The target was an FHA domain-containing protein from Pseudomonadota.

Target sequence: MASIIQLVDGVIANRFEIPESGLKFGRTSANTVLIDDLAVSSEHAQITLNKDERGHRQYILRDMHSTNGSFINEQRVEEQRLMHKDVVRIGWNNFTFIDEEQADIDMERTRQVKKSWIPGVYYSKD

Starting minibinder sequence: QEVINMKIKGKDLLTIRNAGRVVEIGPDGTEYVARVILTINKQAGNISFAMAFDKKVKVPKAVRRRMKRKARRAALRALREILAEQ

Predicted starting complex, target first:
């Protein structure tokens, strides 16, 4: 099961598992990731889940004709498969895509994702 | 720490709200500005805030502490607004 990690000023603020129904990013309440950011369109982008011919999960980022575009590792994309540790940018928001199942398949490149815990009102401080 | 533990309605699983800016003046007159980002994570059942600074500068500990207190109040205000929208 893949997840996204929200980064604020380079620090992990939140982690969210991607449900099988995927994620919808946007400024309105029709989205599952609701982002109050003027650089984000009402319906900006979505992540959908597919299975490849071998039965492995694939996560596809799709821009929904947003005003400012959707980016993977600072490259503008319309539709692209997400790879472990890709950085997705939507407006002023950065998310790191984590796919531990994919990382296990590619074992020599496995990297540990720093886990942030137990929020109070202020997250990401030691 | 767990100052806010509440039920947030709606179908969104993660809400990221801009809770405004906080400003402090340091001992040398330097102005420090950060954007306050409130995040409601319904999947994890938590609410948190963070500061995103406009400029890459070292922020004195005392100044950062004062800014954090202001940011917490701004985040709580933004949260109350979200609750009122329910």
């Amino acid at each position: 099961m893949a997840s996204i990690i929200q980064l604020v000023d380079g620090v992990i603020a939140n982690r969210f598992e991607i449900p099988e129904s995927g994620l919808k990013f946007g400024r309105t309440s029709a989205n599952t990731v609701l982002i109050d950011d003027l650089a984000v369109s009402s319906e900006h982008a979505q992540i959908t889940l597919n299975k490849d011919e071998r039965g492995h999960r694939q996560y596809i980022l799709r821009d929904m004709h947003s005003t400012n575009g959707s980016f993977i590792n600072e490259q503008r994309v319309e539709e692209q498969r997400l790879m472990h540790k890709d950085v997705v940018r939507i407006g002023w928001n950065n998310f790191t895509f984590i796919d531990e199942e994919q990382a296990d398949i590619d074992m020599e490149r496995t990297r540990q994702v720093k886990k942030s815990w137990i929020p109070g009102v202020y997250y990401s401080k030691d | 720490q767990e100052v806010i533990n509440m039920k947030i309605k709606g179908k969104d699983l993660l809400t990221i709200r801009n809770a405004g800016r906080v400003v402090e003046i340091g001992p040398d007159g330097t102005e420090y500005v950060a954007r306050v980002i409130l995040t409601i994570n319904k999947q994890a059942g938590n609410i948190s805030f963070a500061m995103a600074f406009d400029k890459k500068v070292k922020v004195p500990k005392a100044v950062r502490r004062r800014m954090k207190r202001k940011a917490r109040r701004a985040a709580l205000r933004a949260l109350r607004e979200i609750l009122a929208e329910q």

All structures and outcomes described here came from computation rather than experiment.

## Trial 1: Positions 12, 16 and 41

The verdict on the binder mutations Asp12Asn, Ile16Lys and Asn41Gln was far weaker predicted binding than the starting design's. Binder Ile16 had rested against target Ile35 and Phe95, a hydrophobic site probably ill suited to a charged lysine. No reliable complex was modelled, however, and no single mutation could be blamed.

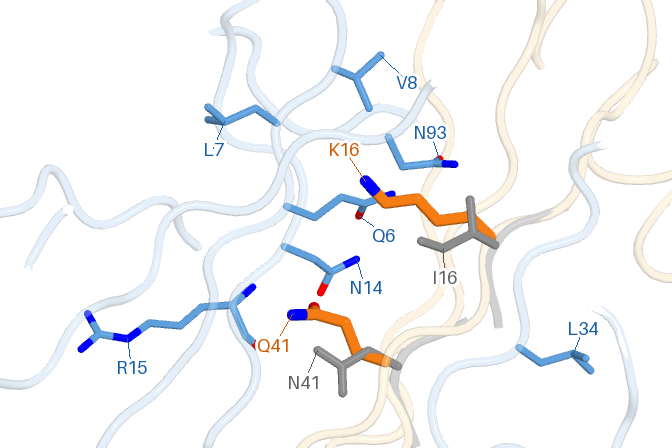
Ile16Lys and Asn41Gln overlaid on the earlier pose, with old side chains gray, new ones orange and target residues, including Asn14, Arg15 and Leu34, blue. The close-ups each come from a single predicted structure, whose polar contacts are dashed; some don't hold up in repeat predictions, and the text doesn't count them.

## Trial 2: Positions 11, 16 and 52

In predicted binding, Lys11Trp, Ile16Phe and Ala52Tyr were a large step backward. Binder Lys11 and Ala52 had only grazed the target, whereas Ile16 lay against it. The aromatic replacements may have crowded the interface, but the variant could not be placed with confidence.

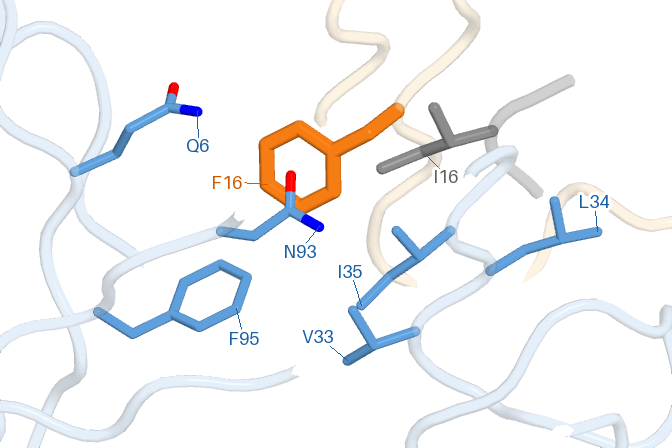
Ile16Phe beside target Ile35 and Phe95.

## Trial 3: Positions 41 and 43

Asn41Asp with Gln43Asn greatly weakened predicted binding. Binder Asn41 had hydrogen-bonded to target Asn14 and the Arg15 backbone, and binder Gln43 to the target Glu17 backbone. Aspartate lacks the amide's hydrogen-bond donor and asparagine is shorter than glutamine, which together might explain why no dependable pose emerged.

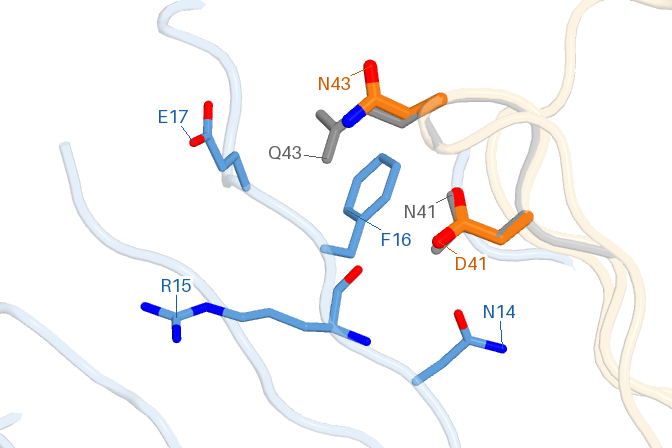
Asn41Asp and Gln43Asn overlaid on the earlier pose, along target Asn14 to Glu17.

## Trial 4: Positions 14, 46 and 53

When Leu14Ala, Asn46Thr and Phe53Lys were introduced, the modelled complex was tighter, and this variant became the incumbent, the best design so far. Binder Lys53 formed a salt bridge with target Asp9, which phenylalanine had hardly touched. In a shifted pose, binder Ala14 kept its backbone hydrogen bonds but met target Phe16 instead of Val33, while binder Thr46 stayed peripheral. The charge pair plausibly helped, though its effect was not isolated.

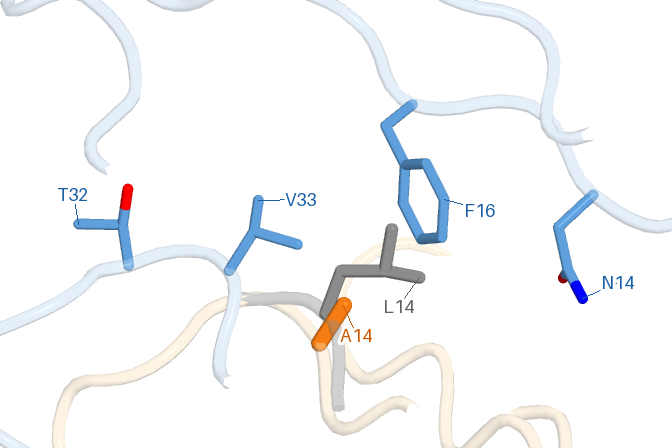
Leu14Ala beside target Phe16, Thr32 and Val33.

## Trial 5: Positions 1, 35 and 43

The verdict on Gln1Phe, Arg35Leu and Gln43Met was sharply reduced predicted binding, with no credible pose. Binder Gln1 and Arg35 had made only glancing contact. The likelier cause was Met43, whose side chain could not replace glutamine's hydrogen bond to the target Glu17 backbone.

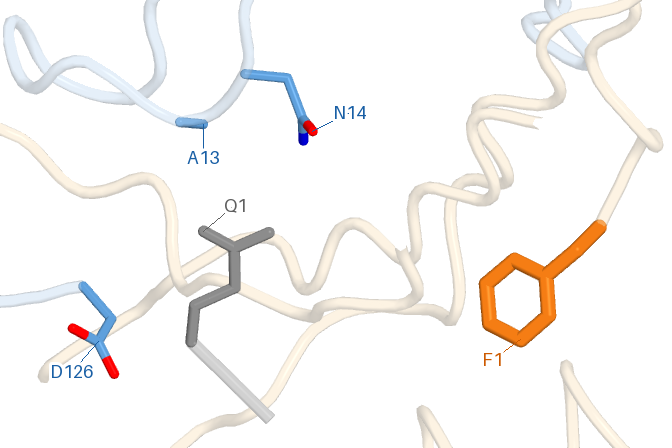
Gln1Phe overlaid on the earlier pose, near target Ala13 and Asn14.

## Trial 6: Position 43

In predicted binding, Gln43Asn alone was a step back from the incumbent. Binder Asn43 still hydrogen-bonded to the target Glu17 backbone, but the pose shifted and its packing against target Phe16 and Glu17 disappeared. Glutamine's extra methylene apparently let it bond and pack at once.

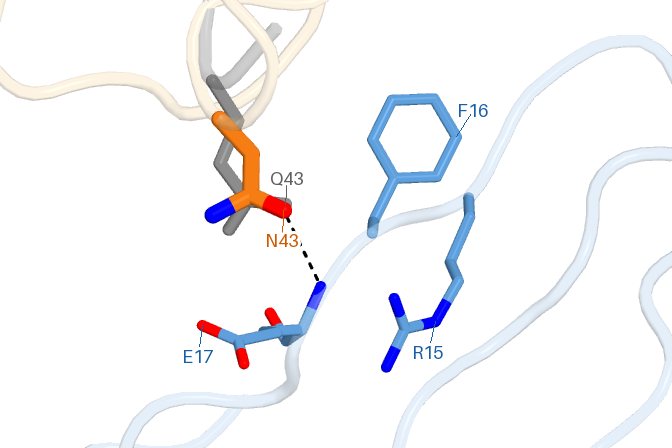
Gln43Asn beside target Phe16 and Glu17.

## Trial 7: Positions 16, 18 and 51

Ile16Leu, Asn18Ala and Met51Phe severely weakened computed binding and left the pose uncertain. Binder Ile16 and Asn18 lay on the strand that paired, backbone to backbone, with target Leu34 and Asp36, while binder Met51 only brushed the target. Leucine's different branching may have spoiled that strand's fit, although either accompanying mutation could have contributed.

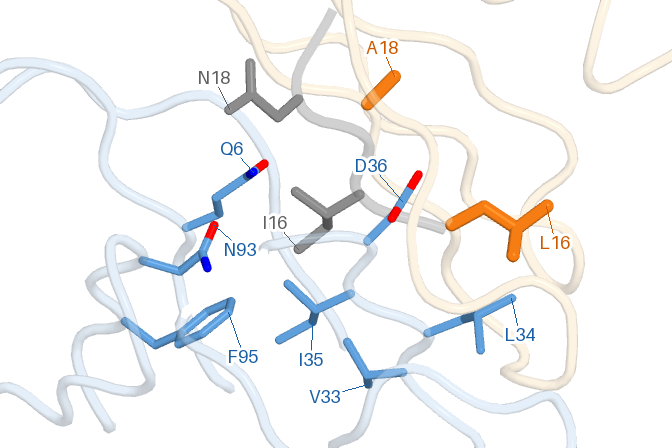
Ile16Leu and Asn18Ala overlaid on the earlier pose, near target Ile35, Asp36 and Phe95.

## Trial 8: Position 12

With Asp12Ala, the predicted complex was tighter, and the mutation was carried forward. This binder loop residue still touched target Thr32, but the pose adjusted so that binder Leu13 settled against target Phe16 and Leu23. Removing a carboxylate, which is costly to take out of water, may have let the loop sit closer.

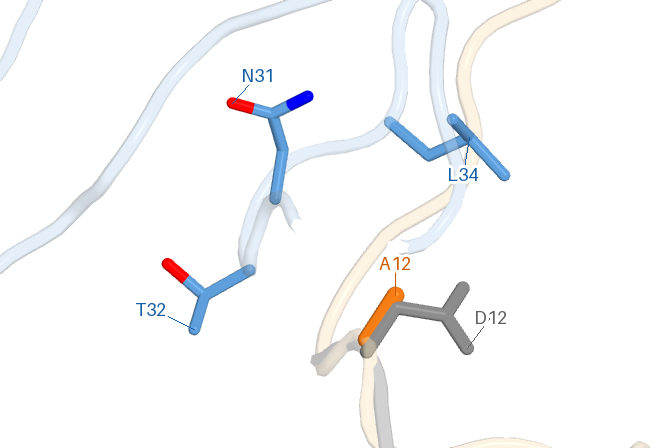
Asp12Ala beside target Asn31, Thr32 and Leu34.

## Trial 9: Position 50

The verdict on Ala50Ser was essentially unchanged predicted binding, so the incumbent stayed. Serine leaned on target Val8 as alanine had, and binder Ile37 gained contact with the same valine. Either small side chain seemed to fit.

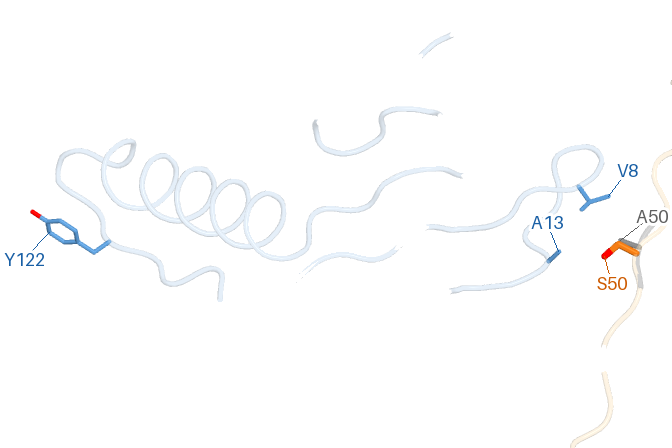
Ala50Ser beside target Val8 and Ala13.

## Trial 10: Position 16

For computed binding, Ile16Asn was a major setback, leaving no trustworthy pose. Asparagine is close to isoleucine in size but polar, so it was probably a poor partner for target Ile35 and Phe95. Here a change at binder position 16 was enough by itself to undo the modelled complex.

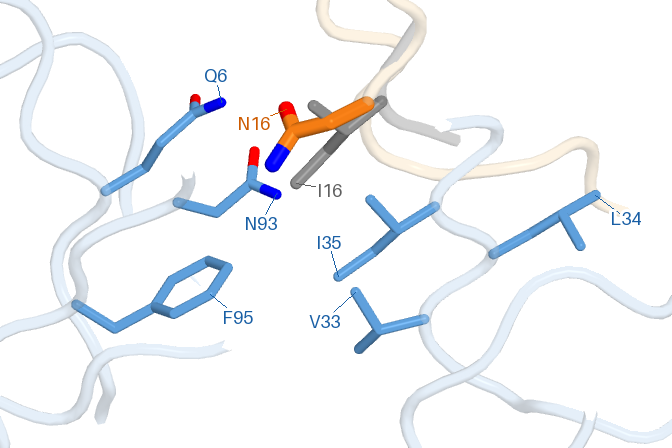
Ile16Asn overlaid on the earlier pose, near target Ile35 and Phe95.

## Trial 11: Positions 16 and 39

Ile16Leu with Thr39Lys greatly weakened predicted binding, and no clear arrangement emerged. Binder Thr39 had nestled against target Gln6 and Asn14, hydrogen-bonding to the former, where a long, charged lysine might not fit. Ile16Leu was again suspect, but again came with another mutation.

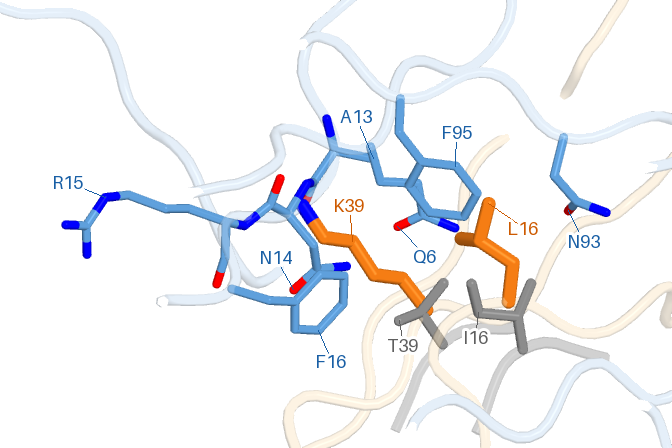
Ile16Leu and Thr39Lys overlaid on the earlier pose, near target Gln6, Asn14 and Phe95.

## Trial 12: Positions 2 and 65

When Glu2Gln and Arg65Lys were introduced, predicted affinity was about the same, and neither was kept. Neither binder position held a steady target contact before or after, which probably explained the indifference. An added contact between binder Ala12 and target Leu34 brought no evident benefit.

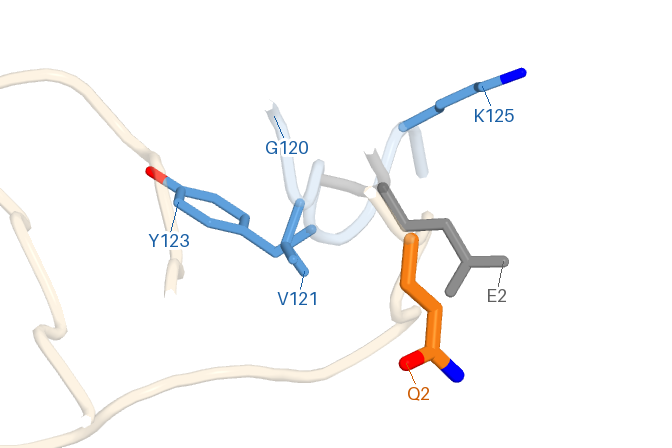
Glu2Gln with target Val121, Tyr123 and Lys125.

## Trial 13: Position 43

The verdict on Gln43Glu was reduced predicted binding. Binder Glu43 kept the hydrogen bond to the target Glu17 backbone, but brought a negative charge close to that residue's own, suggesting repulsion. Binder Ala12 and Leu13 also lost packing contacts.

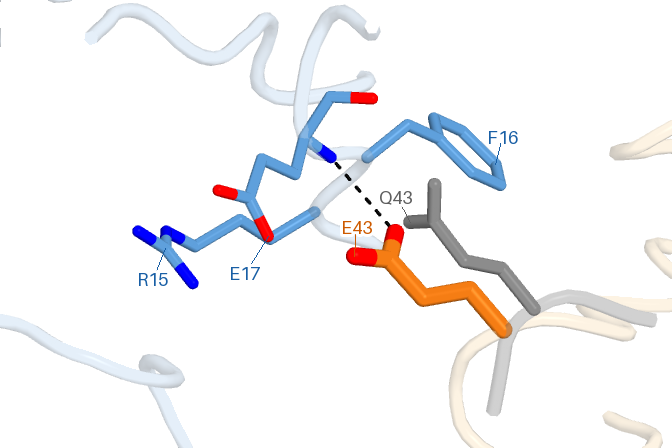
Gln43Glu beside target Phe16 and Glu17.

## Trial 14: Positions 14 and 15

In predicted binding, Ala14Leu with Thr15Ile improved on the incumbent and replaced it. The restored binder Leu14 reached target Val33 as well as Phe16, and binder Ile15 offered target Leu34 a fully nonpolar neighbour. As the pose shifted, binder Asn18 gained a backbone hydrogen bond to target Asp36, while binder Leu13 left target Pro19 and Leu23. Better hydrophobic packing along the paired strands was the likely cause, though the mutations' shares could not be separated.

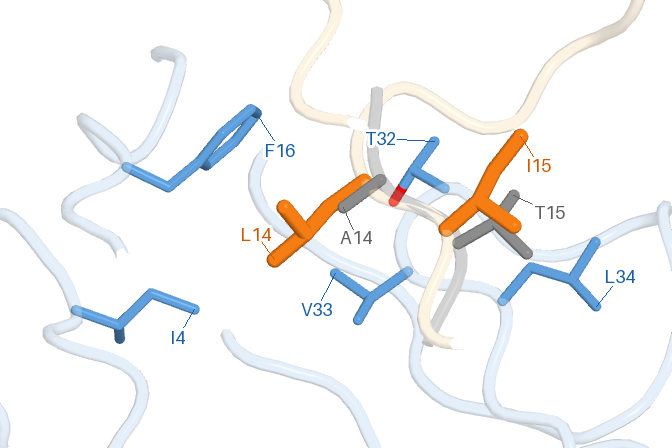
Ala14Leu and Thr15Ile beside target Phe16, Val33 and Leu34.

## Trial 15: Positions 13, 14 and 43

Leu13Gly, Leu14Gly and Gln43Asn weakened modelled binding. The glycines preserved the backbone pairing but gave up the leucines' packing against target Phe16, Thr32 and Val33, and binder Asn43 held no lasting contact. Binder Thr39 and Asn41 moved against target Phe16, evidently without making up the loss.

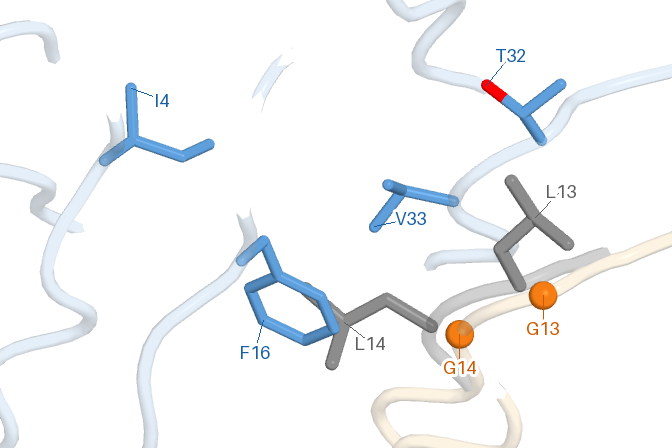
Leu13Gly and Leu14Gly beside target Phe16, Thr32 and Val33.

## Trial 16: Positions 12 and 13

With Ala12Asp and Leu13Gly, the predicted complex was weaker. Binder Asp12 lost touch with target Leu34, and binder Gly13 lost both its packing and its backbone bond to target Thr32. A charged, more flexible loop probably peeled away, and a new salt bridge from binder Lys56 to target Asp9 did not compensate.

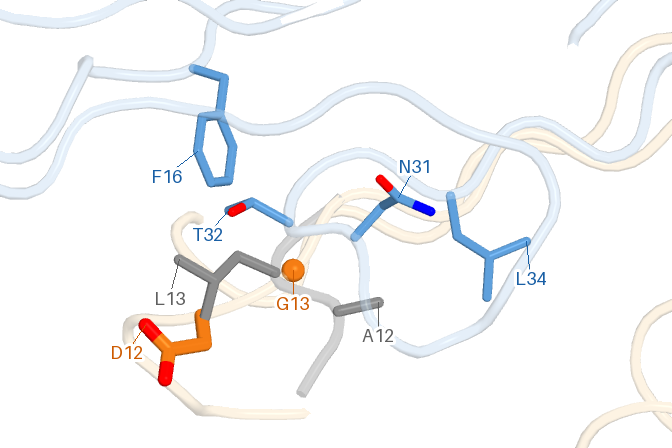
Ala12Asp and Leu13Gly near target Phe16, Thr32 and Leu34.

## Trial 17: Positions 18 and 48

The verdict on Asn18Lys with Ser48His was much poorer predicted binding, without a reliable pose. Binder Ser48 had hydrogen-bonded to target Asn14, and histidine may have been too bulky there. Binder Asn18 had made a backbone bond to target Asp36, a contact that said little about lysine's effect.

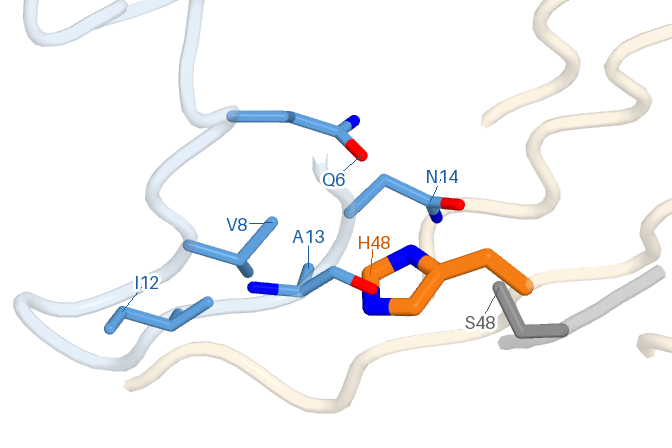
Ser48His overlaid on the earlier pose, near target Gln6, Val8 and Asn14.

## Trial 18: Positions 41 and 53

In predicted binding, Asn41Asp with Lys53Phe was neither a clear gain nor a loss, and the incumbent stayed. The salt bridge to target Asp9 vanished, as did binder Ser48's hydrogen bond. Binder Asp41 lost the bond to the target Arg15 backbone, but still bonded to target Asn14 and now packed against it and Phe16. Either these changes offset one another or the salt bridge mattered less than trial 4 suggested.

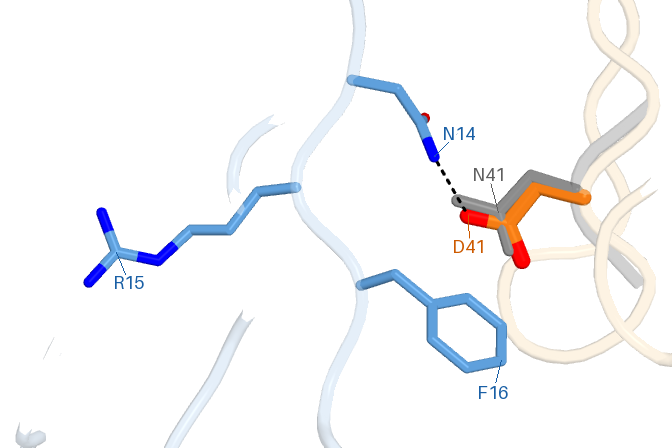
Asn41Asp beside target Asn14, Arg15 and Phe16.

## The final design

The best design came from trial 14, with predicted binding far stronger than the start's. It carried Asp12Ala, Thr15Ile, Asn46Thr and Phe53Lys, with position 14 back at leucine.

Final sequence: QEVINMKIKGKALLIIRNAGRVVEIGPDGTEYVARVILTINKQAGTISFAMAKDKKVKVPKAVRRRMKRKARRAALRALREILAEQ

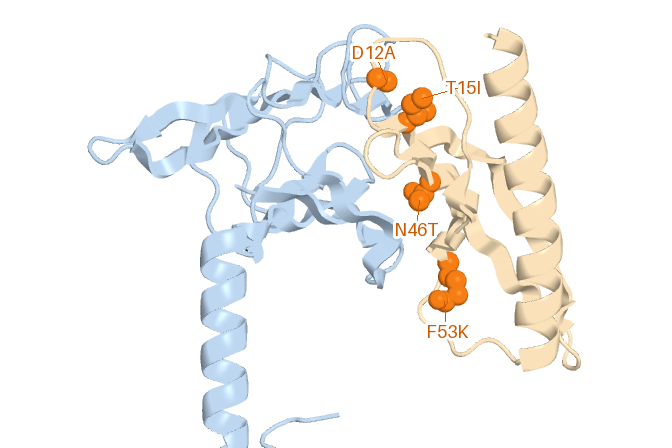
The final complex, with the target pale blue, the binder pale orange and side chains that differ from the start as orange spheres.

The predictions favored a binder segment, residues 13 to 18, that paired its backbone with target Thr32, Leu34 and Asp36 and added hydrophobic packing. Binder Ile16 against target Ile35 and Phe95 appeared central: every variant replacing it fared far worse, although only asparagine was tested alone. The preferred combination also placed binder Leu13 and Leu14 against target Phe16, and binder Ala12 and Ile15 against target Leu34. Binder Arg17 formed a salt bridge with target Asp36 but was never varied.

On the polar side, the predictions favored glutamine at binder position 43, long enough to pack against target Phe16 and uncharged beside target Glu17. Small hydroxyl side chains at binder positions 39 and 48 bonded to target Gln6 and Asn14, respectively. Binder position 50 accepted alanine or serine, and Asn41 and Lys53 could be exchanged together for aspartate and phenylalanine. The binder features to avoid, by these predictions, were aspartate at 12, a polar residue at 16, and a shorter or acidic side chain at 43. Evidence from combined mutations also argued against glycine at 13 and 14 and larger residues at 39 and 48.